The target is a GLUG domain-containing protein from Natrialbaceae.

Target sequence, possibly a single domain: MGSDDGVEEIEDWHDLNAVRDEDPDIDEYVLITNLDEATAGYDEHVGNSDGGWLSIGNRPSGNATSAFNRTFDGNGHEIADLKIDRRWTSHVGMGLFSWNMGTIKNITVTNADITGQRNVGGLAGRNEEGEVLESSVCEANITGERTVGGLVGENRDGEVLESFTCAADITGETSVGGFVGRNTGEVLESCAGGDVTGEDQVGGFVGANAGGEVVRSWAAVDVIGDDTSGGFAGEQDAVVSSGYWDTEATGQTEGVGDGEGDRNVVGLSTDEMQGERAAENMNALDFEETWVTQADPDRFPVLQWLNDDNGKTDAT

Starting minibinder, 64 residues: MLKEYIKKHMSGIIDADEFEKSLTEDELDELYYFFGAIYESGKEPDEDEIKKKLLEVWDRVKER

Predicted structure:
């Protein structure tokens, strides 16, 4: 375990768990290998830990000094096999991170099983004024009550950029989205795939867009809601600029379930969102710098930063 | 779970769905923290203390 110039390298679960110690000499944590159930420290910190993984930055609401406020660089690696079952807690949220006020980037969370109550996401429970970049959550089961998203539970005045969810099974009661549960910040160039089930404010991409902006993003998620649901947003009280949603995958007739905000989202068939024609049909997306279409007519566009050697990632 | 506490202690005062929908995000944080702290303490909750807390929050809601 080396530390050099304020950078701490993470190679196992012991190192990852130590991120919560907030060493004043460390500005950035860098993952140098994939972590999974076979990696050292898994039993101690995940498999045999009461309640599973203890989320980084997990202090009670209102204690900003307890939030994660550094940089976490996944370096293109994965953290797999997270298990969390923590329902009655005073934590801000649940996920790999509970409360992020720093920068999380270039990390994939996969094969996670997370159960919480409020502010539940695969990557972060709450992103408050922080940044999440080029990150993903795939093949995950995420369950909560209020404010549940595949990547982030609540994006509170933060930024989420070029990130996605795939094969994520999201279940909650209120404010449930395939990508984010509740948004008051900025979400840009992102997408969601998988399944979303909830009761109220259920959206393929965002449960409740209560402020801020969602820009050039799309959803191809199965959406099941009881009261208020939409293919893109459950409730929209703010701004969506160029949101797209798969009318067939979502099973929804409206892109937005409720709200007084901008309803500028475009419903498309699965075929229109896949293959080379996706660029014509989702023409607000930046296919020059950010997205790339697939020659295979059965594949959604992918983000350009994604490593094709590990297979293709689409929202399905 | 929050709704279950509201149903138990606010019955006859306000519908649980209506109460929950009236809360701000800060008030939701306050209530979730309160119940989470009780659970983490391992102590049996004082039913009068729970009702008092819910009524304190309700008093703020109905004044706006």
């Amino acid at each position: 375990m080396g530390s050099d110039d304020g950078v701490e390298e993470i190679e196992d679960w012991h190192d990852l768990n130590a991120v919560r110690d907030e060493d004043p000499d460390i500005d950035e944590y860098v993952l140098i290998t994939n972590l999974d159930e076979a990696t050292a420290g898994y039993d101690e910190h995940v498999g045999n830990s009461d309640g599973g993984w203890l989320s980084i930055g997990n202090r009670p609401s209102g204690n900003a000094t307890s939030a994660f406020n550094r940089t976490f660089d996944g370096n293109g690696h994965e953290i797999a096999d997270l298990k969390i079952d923590r329902r009655w807690t005073s934590h801000v949220g649940m996920g790999l991170f509970s409360w992020n006020m720093g920068t999380i980037k270039n990390i994939t969370v996969t094969n996670a099983d997370i159960t919480g109550q409020r502010n539940v996401g695969g990557l972060a429970g709450r992103n408050e004024e922080g940044e999440v970049l080029e990150s993903s959550v795939c093949e995950a089961n995420i369950t909560g009550e209020r404010t549940v998203g595949g990547l982030v539970g609540e994006n509170r005045d933060g930024e989420v950029l070029e990130s996605f969810t795939c094969a994520a099974d999201i279940t909650g009661e209120t404010s449930v989205g395939g990508f984010v549960g509740r948004n008051t910040g900025e979400v840009l160039e992102s997408c969601a795939g998988g399944d979303v089930t909830g009761e109220d404010q259920v959206g393929g991409f965002v449960g409740a867009n209560a402020g801020g902006e969602v820009v050039r993003s799309w959803a191809a998620v199965d959406v099941i809601g009881d009261d208020t649901s939409g293919g893109f947003a459950g409730e929209q009280d703010a701004v969506v600029s160029s949101g797209y949603w798969d009318t067939e995958a979502t099973g929804q007739t409206e892109g937005v379930g409720d709200g007084e905000g901008d309803r500028n989202v475009v419903g498309l068939s699965t075929d229109e969102m896949q293959g080379e024609r996706a660029a014509e049909n989702m023409n607000a997306l930046d296919f020059e710098e950010t997205w790339v279409t697939q020659a295979d007519p059965d594949r959604f566009p992918v983000l350009q930063w994604l490593n094709d050697d590990n297979g293709k990632t689409d929202a399905t | 779970m929050l709704k279950e506490y509201i149903k138990k202690h606010m019955s006859g005062i306000i519908d649980a769905d209506e109460f929950e929908k009236s809360l701000t995000e800060d008030e939701l944080d306050e209530l979730y923290y309160f119940f989470g702290a009780i659970y983490e303490s391992g102590k049996e909750p004082d039913e009068d203390e729970i009702k008092k807390k819910l009524l304190e929050v309700w008093d703020r809601v109905k004044e706006r």

Every structure and every shift in binding described here is a computed prediction, not a measurement.

## Candidate 1: Lys3 and Asp29

Do threonine in place of Lys3 and leucine in place of Asp29 make the binder better or worse?

Result: Far worse, by prediction, so the starting sequence remains the working design. No reliable bound arrangement emerges. Lys3 has no steady contact to lose, but Asp29, on helix 3, forms salt bridges with the target's Arg118, Arg126 and Arg156. Uncharged leucine cannot replace these, a plausible cause, though neither edit is tested alone.

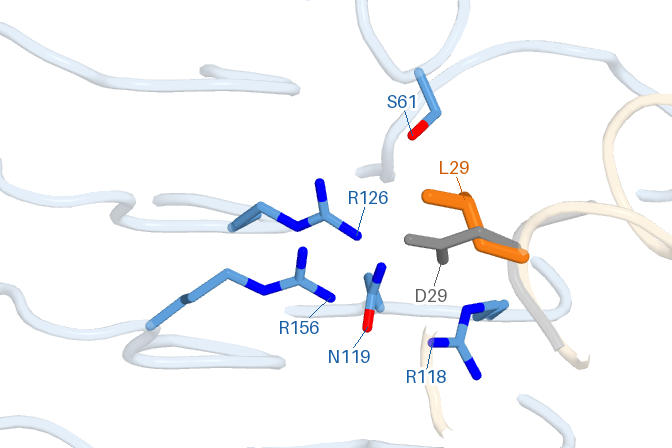
Leucine (orange) in place of Asp29 (gray), overlaid on the earlier pose, with target residues including Arg118, Arg126 and Arg156 in blue. These views use one predicted model apiece and draw its polar contacts as dashes; the discussion ignores those that don't recur across predictions.

## Candidate 2: Glu20

Claim: aspartate in place of Glu20 improves on the working design. Agree or disagree?

Result: Agree; it is predicted to bind better, and the edit is kept. Either acid reaches from helix 2 to form a salt bridge with the target's Arg146. Elsewhere, the binder's Tyr32 gains contact with target Trp88, but the contacts do not clearly explain the shorter acid's advantage.

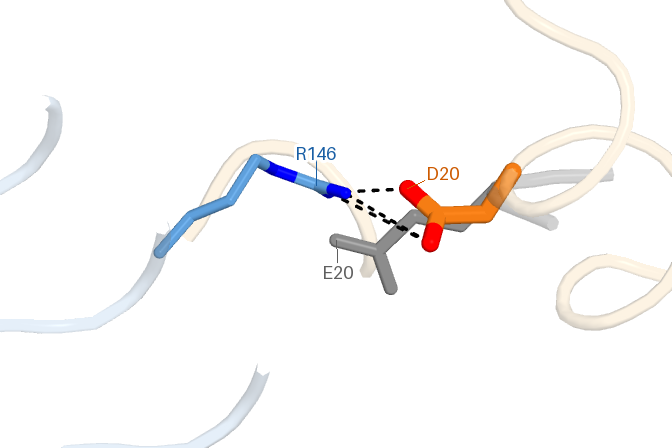
Aspartate in place of Glu20, beside the target's Arg146.

## Candidate 3: Leu28

Is the binder stronger with alanine in place of Leu28?

Result: No, it is modelled as about equivalent, and leucine stays. Both side chains rest against the target's Arg146, suggesting that this helix 3 position needs little bulk. Elsewhere, gains and losses may offset each other: binder Lys3 pairs with target Glu199, for example, while binder Asp26 loses target Arg156.

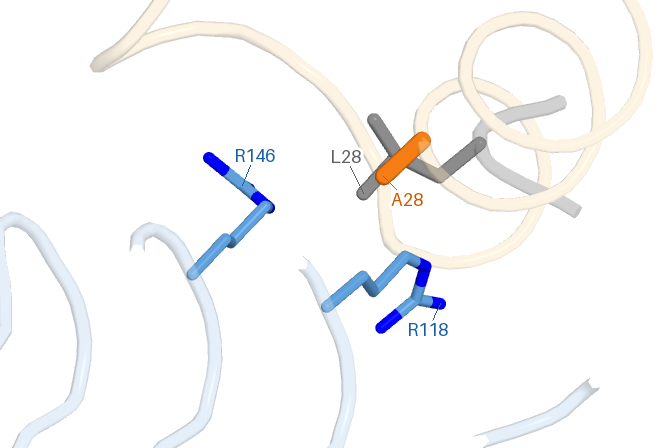
Alanine in place of Leu28, with the target's Arg118 and Arg146.

## Candidate 4: Leu28 and Glu40

Does a candidate with serine in place of Leu28 and aspartate in place of Glu40 outperform the working design?

Result: No, it is predicted to underperform badly and is dropped. It finds no convincing placement on the target. In the working design, Glu40 on helix 3 lies against target Thr89 and Ser90 and hydrogen-bonds to that serine's side chain and backbone. Aspartate's shorter reach may matter, as may putting a polar serine where Leu28 meets target Arg146.

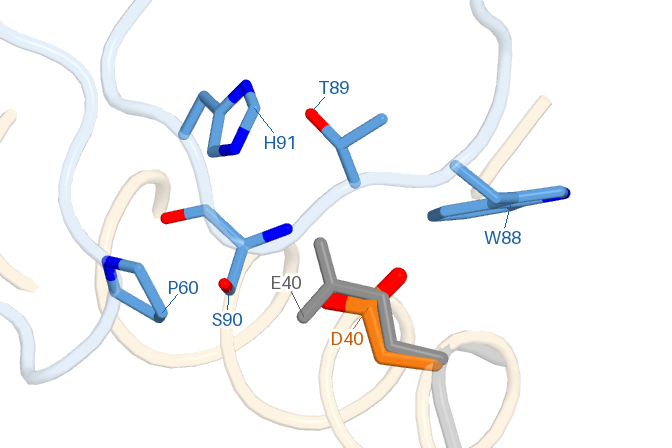
Aspartate in place of Glu40, overlaid on the earlier pose near the target's Thr89 and Ser90.

## Candidate 5: Asp20, Leu28 and Glu40

Tell me, do glutamate in place of Asp20, valine in place of Leu28 and histidine in place of Glu40 affect binding?

Result: They seem to: predicted binding weakens sharply, and none is kept. With no trustworthy complex to inspect, the cause is uncertain. Glu20 undoes an earlier gain, valine is less suited to a helix than leucine, and histidine may not reproduce Glu40's hydrogen bonds to target Ser90.

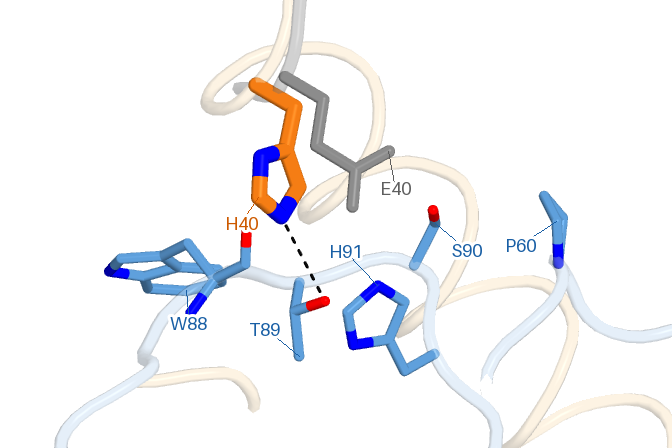
Histidine in place of Glu40, with the target's Trp88, Thr89 and Ser90.

## Candidate 6: Asp20

Relative to the working design, would lysine in place of Asp20 be expected to raise or lower binding?

Result: Lower it, most likely, and by a large predicted margin, so aspartate stays. No dependable binding mode is found. The edit puts a positive charge where an acid pairs with the target's Arg146, probably turning attraction into repulsion.

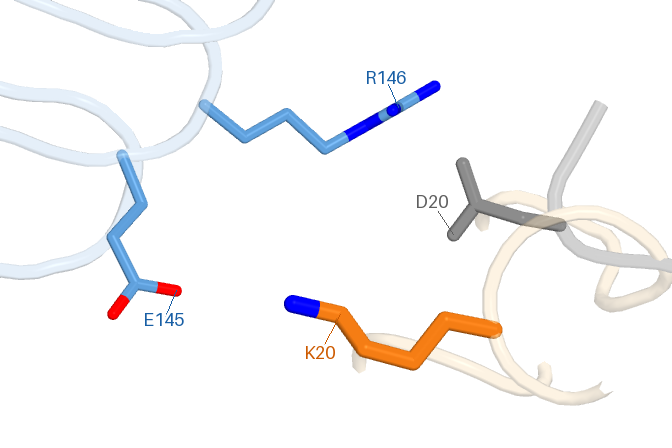
Lysine in place of Asp20, with the target's Glu145 and Arg146.

## Candidate 7: Tyr33

Could you assess whether phenylalanine in place of Tyr33 makes a better or a worse binder?

Result: Neither; computed binding stays comparable, and the working design is unchanged. Either ring, on helix 3, sits against the target's Ser90, and phenylalanine also touches target Pro60. The tyrosine hydroxyl appears dispensable.

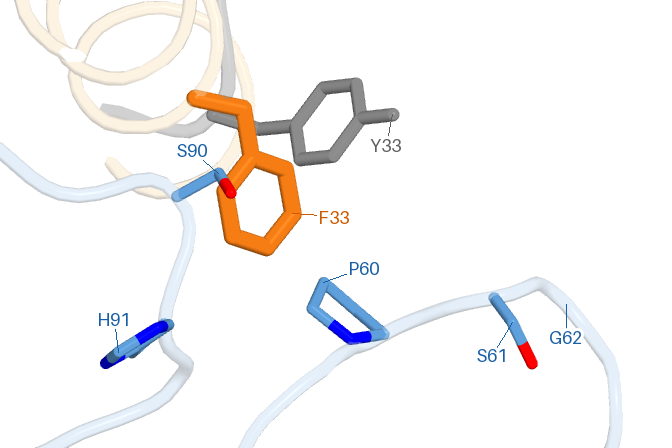
Phenylalanine in place of Tyr33, near the target's Pro60 and Ser90.

## Candidate 8: Asp20 and Tyr33

Claim: tryptophan in place of Asp20, with phenylalanine in place of Tyr33, beats the working design. Agree or disagree?

Result: Agree; predicted binding is far better, and both edits carry forward. Trp20 gives up the salt bridge but spreads across the target's Glu145, Arg146 and Thr174. It hydrogen-bonds to target Glu173 and Thr174 and makes a backbone hydrogen bond with Arg146. Phe33 still meets target Ser90.

On helix 1, the binder's Leu2 and Lys3 take over from Met1 in backbone hydrogen bonding with target Glu145, and Lys3 pairs with target Glu173. Since Phe33 alone changes little, tryptophan probably supplies most of the gain, its broad ring covering surface that a small acid cannot.

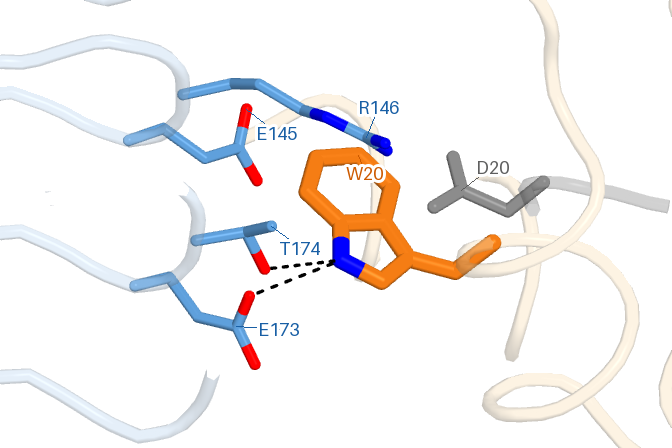
Tryptophan in place of Asp20, with the target's Glu145, Arg146, Glu173 and Thr174.

## Candidate 9: Glu25, Tyr32 and Glu40

Is the binder stronger with arginine in place of Glu25, phenylalanine in place of Tyr32 and arginine in place of Glu40?

Result: No, it is predicted to be much weaker and is set aside. Its position on the target is unresolved. Glu25 forms salt bridges with target Arg118 and Arg182, which would probably repel another arginine. Phenylalanine lacks the hydroxyl that Tyr32 offers target Glu145, and Arg40 may disrupt the bonds to target Ser90. These effects cannot be separated here.

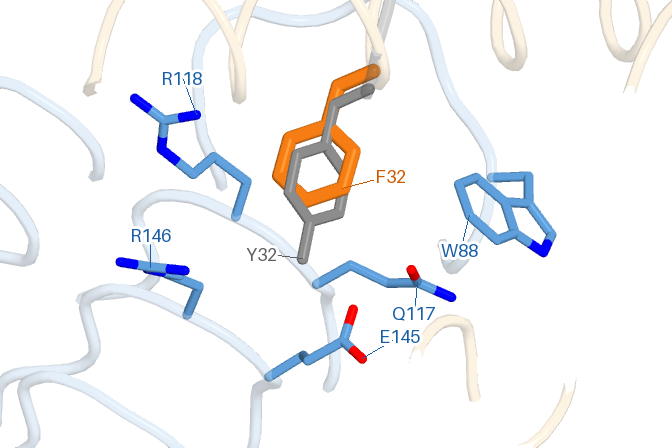
Phenylalanine in place of Tyr32, overlaid on the earlier pose among the target's Trp88, Gln117, Arg118 and Glu145.

## Candidate 10: Leu28 and Glu40

Does the binder outperform the working design with phenylalanine in place of Leu28 and aspartate in place of Glu40?

Result: No, its computed binding falls far short, and neither edit survives. Phe28 adds contact with target Glu145, while the binder's Trp20 loses its hold on target Arg146 and Glu173, perhaps through crowding. Asp40 keeps the hydrogen bonds to target Ser90 but no longer nestles against it. Either edit could be responsible.

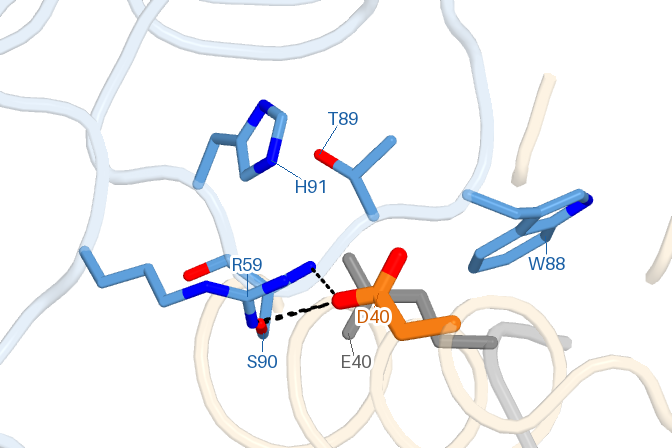
Aspartate in place of Glu40, beside the target's Thr89 and Ser90.

## Candidate 11: Ala37, Tyr39 and Glu40

Tell me, does binding change with valine in place of Ala37, isoleucine in place of Tyr39 and threonine in place of Glu40?

Result: It seems to: modelled binding weakens greatly, and the edits are discarded. Ile39 preserves contact with target Trp88, and Val37 loses only a faint touch on target Ser90. Thr40, however, forfeits the hydrogen bonds to that serine and merely grazes target Trp88 and Thr89. All three new side chains also branch next to the backbone, which may destabilize helix 3.

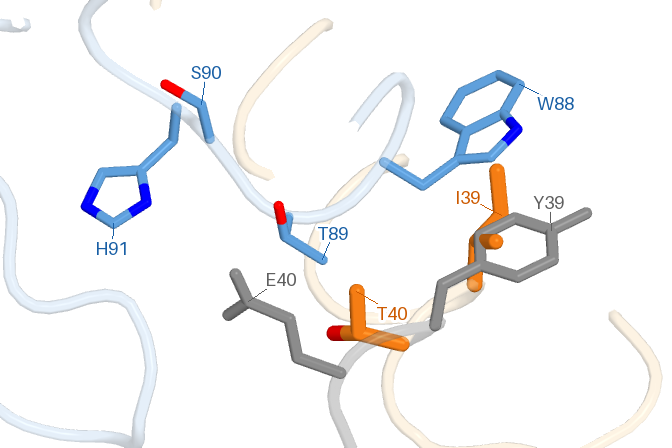
Threonine in place of Glu40 and isoleucine in place of Tyr39, with the target's Trp88, Thr89 and Ser90.

## Candidate 12: Leu2, Leu28 and Tyr39

Would you expect tryptophan in place of Leu2, alanine in place of Leu28 and aspartate in place of Tyr39 to raise or lower binding?

Result: Lower it steeply, the prediction says, so the working design stands. The target's Trp88 loses contact with binder positions 39 and 5. Trp2 only brushes that ring and lacks Leu2's backbone hydrogen bond with target Glu145. Ala28 touches target Arg118 but no longer Arg146. A short, charged aspartate is probably a poor partner for Trp88, though it is not tested alone.

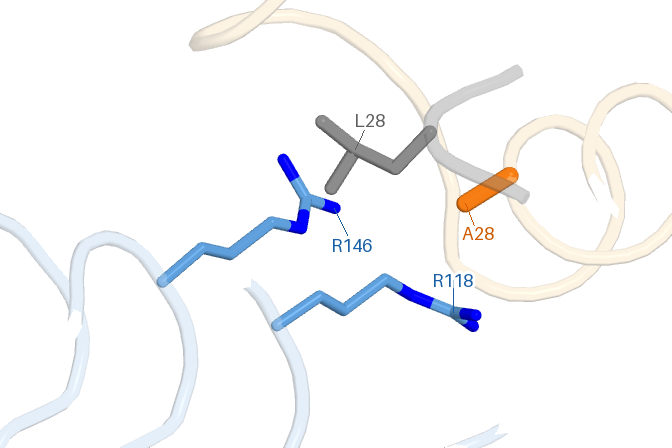
Alanine in place of Leu28, near the target's Arg118 and Arg146.

## Candidate 13: Leu28, Ala37 and Tyr39

How would you assess alanine in place of Leu28, lysine in place of Ala37 and leucine in place of Tyr39: a better binder or a worse one?

Result: A better binder, by prediction, and it becomes the working design. Leu39 keeps a nonpolar surface against target Trp88, now joined by the binder's Leu2. Ala28 retains contact with target Arg146 but not Arg118, and Lys37, like alanine, scarcely reaches target Ser90. Fuller covering of Trp88 may help, but no single edit can take the credit.

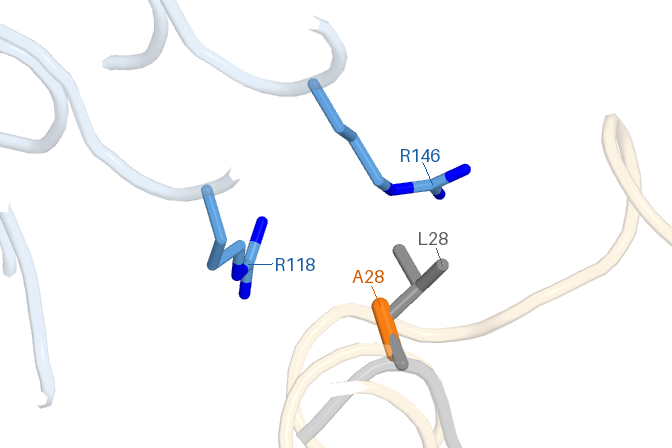
Alanine in place of Leu28, shown with the target's Arg118 and Arg146.

## Candidate 14: Glu40

Claim: tryptophan in place of Glu40 gives a better binder than the working design. Agree or disagree?

Result: Disagree; it is predicted to bind worse, and glutamate stays. The ring leans on the target's Pro60 and Thr89 but gives up the packing and hydrogen bonds at Ser90. The added surface apparently does not repay that loss.

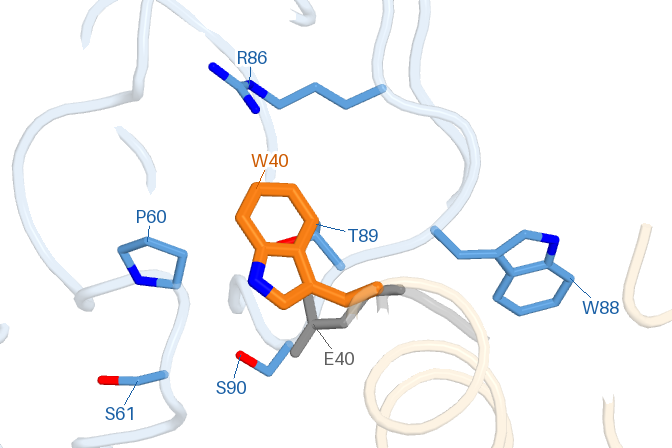
Tryptophan in place of Glu40, with the target's Pro60, Thr89 and Ser90.

## What this target wants

Candidate 13 is the best design overall, predicted to bind far better than the start. Its retained edits are Trp20, Ala28, Phe33, Lys37 and Leu39.

Final sequence: MLKEYIKKHMSGIIDADEFWKSLTEDEADELYFFFGKILESGKEPDEDEIKKKLLEVWDRVKER

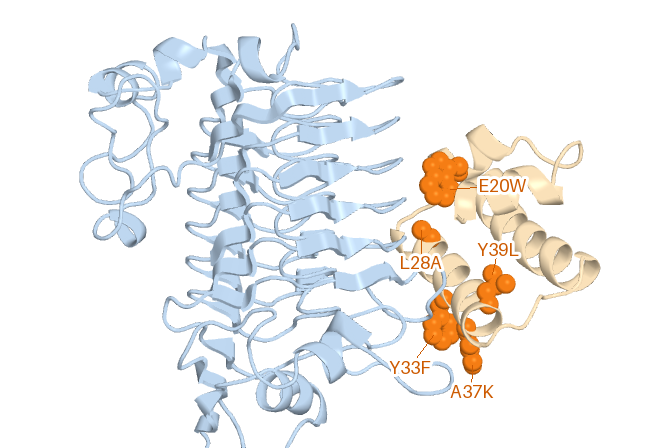
The final complex, with the target pale blue, the binder pale orange and side chains that differ from the start as orange spheres.

The predictions favor acids at binder positions 25, 26 and 29, facing the target's cluster of Arg118, Arg126, Arg146, Arg156 and Arg182. At binder position 20 they favor tryptophan over an acid, covering the target loops around Glu145 and Thr174, with the binder's Lys3 pairing with target Glu173. The binder's Tyr32 lies against target Gln117, Arg118 and Arg146 and hydrogen-bonds to Glu145.

Around the target's Trp88, the favored design places nonpolar or aromatic side chains at positions 2, 5, 35 and 39. At target Ser90, it places Glu40 and an aromatic ring at position 33. Position 28 tolerates either leucine or alanine.

The predictions argue against lysine at position 20 and against replacing Glu40, since every candidate that does so fares worse, although only tryptophan is tested there alone. With less certainty, because these edits come in combinations, they also discourage removing the acids at 25 and 29, putting a bulky ring at 28, or placing aspartate at 39.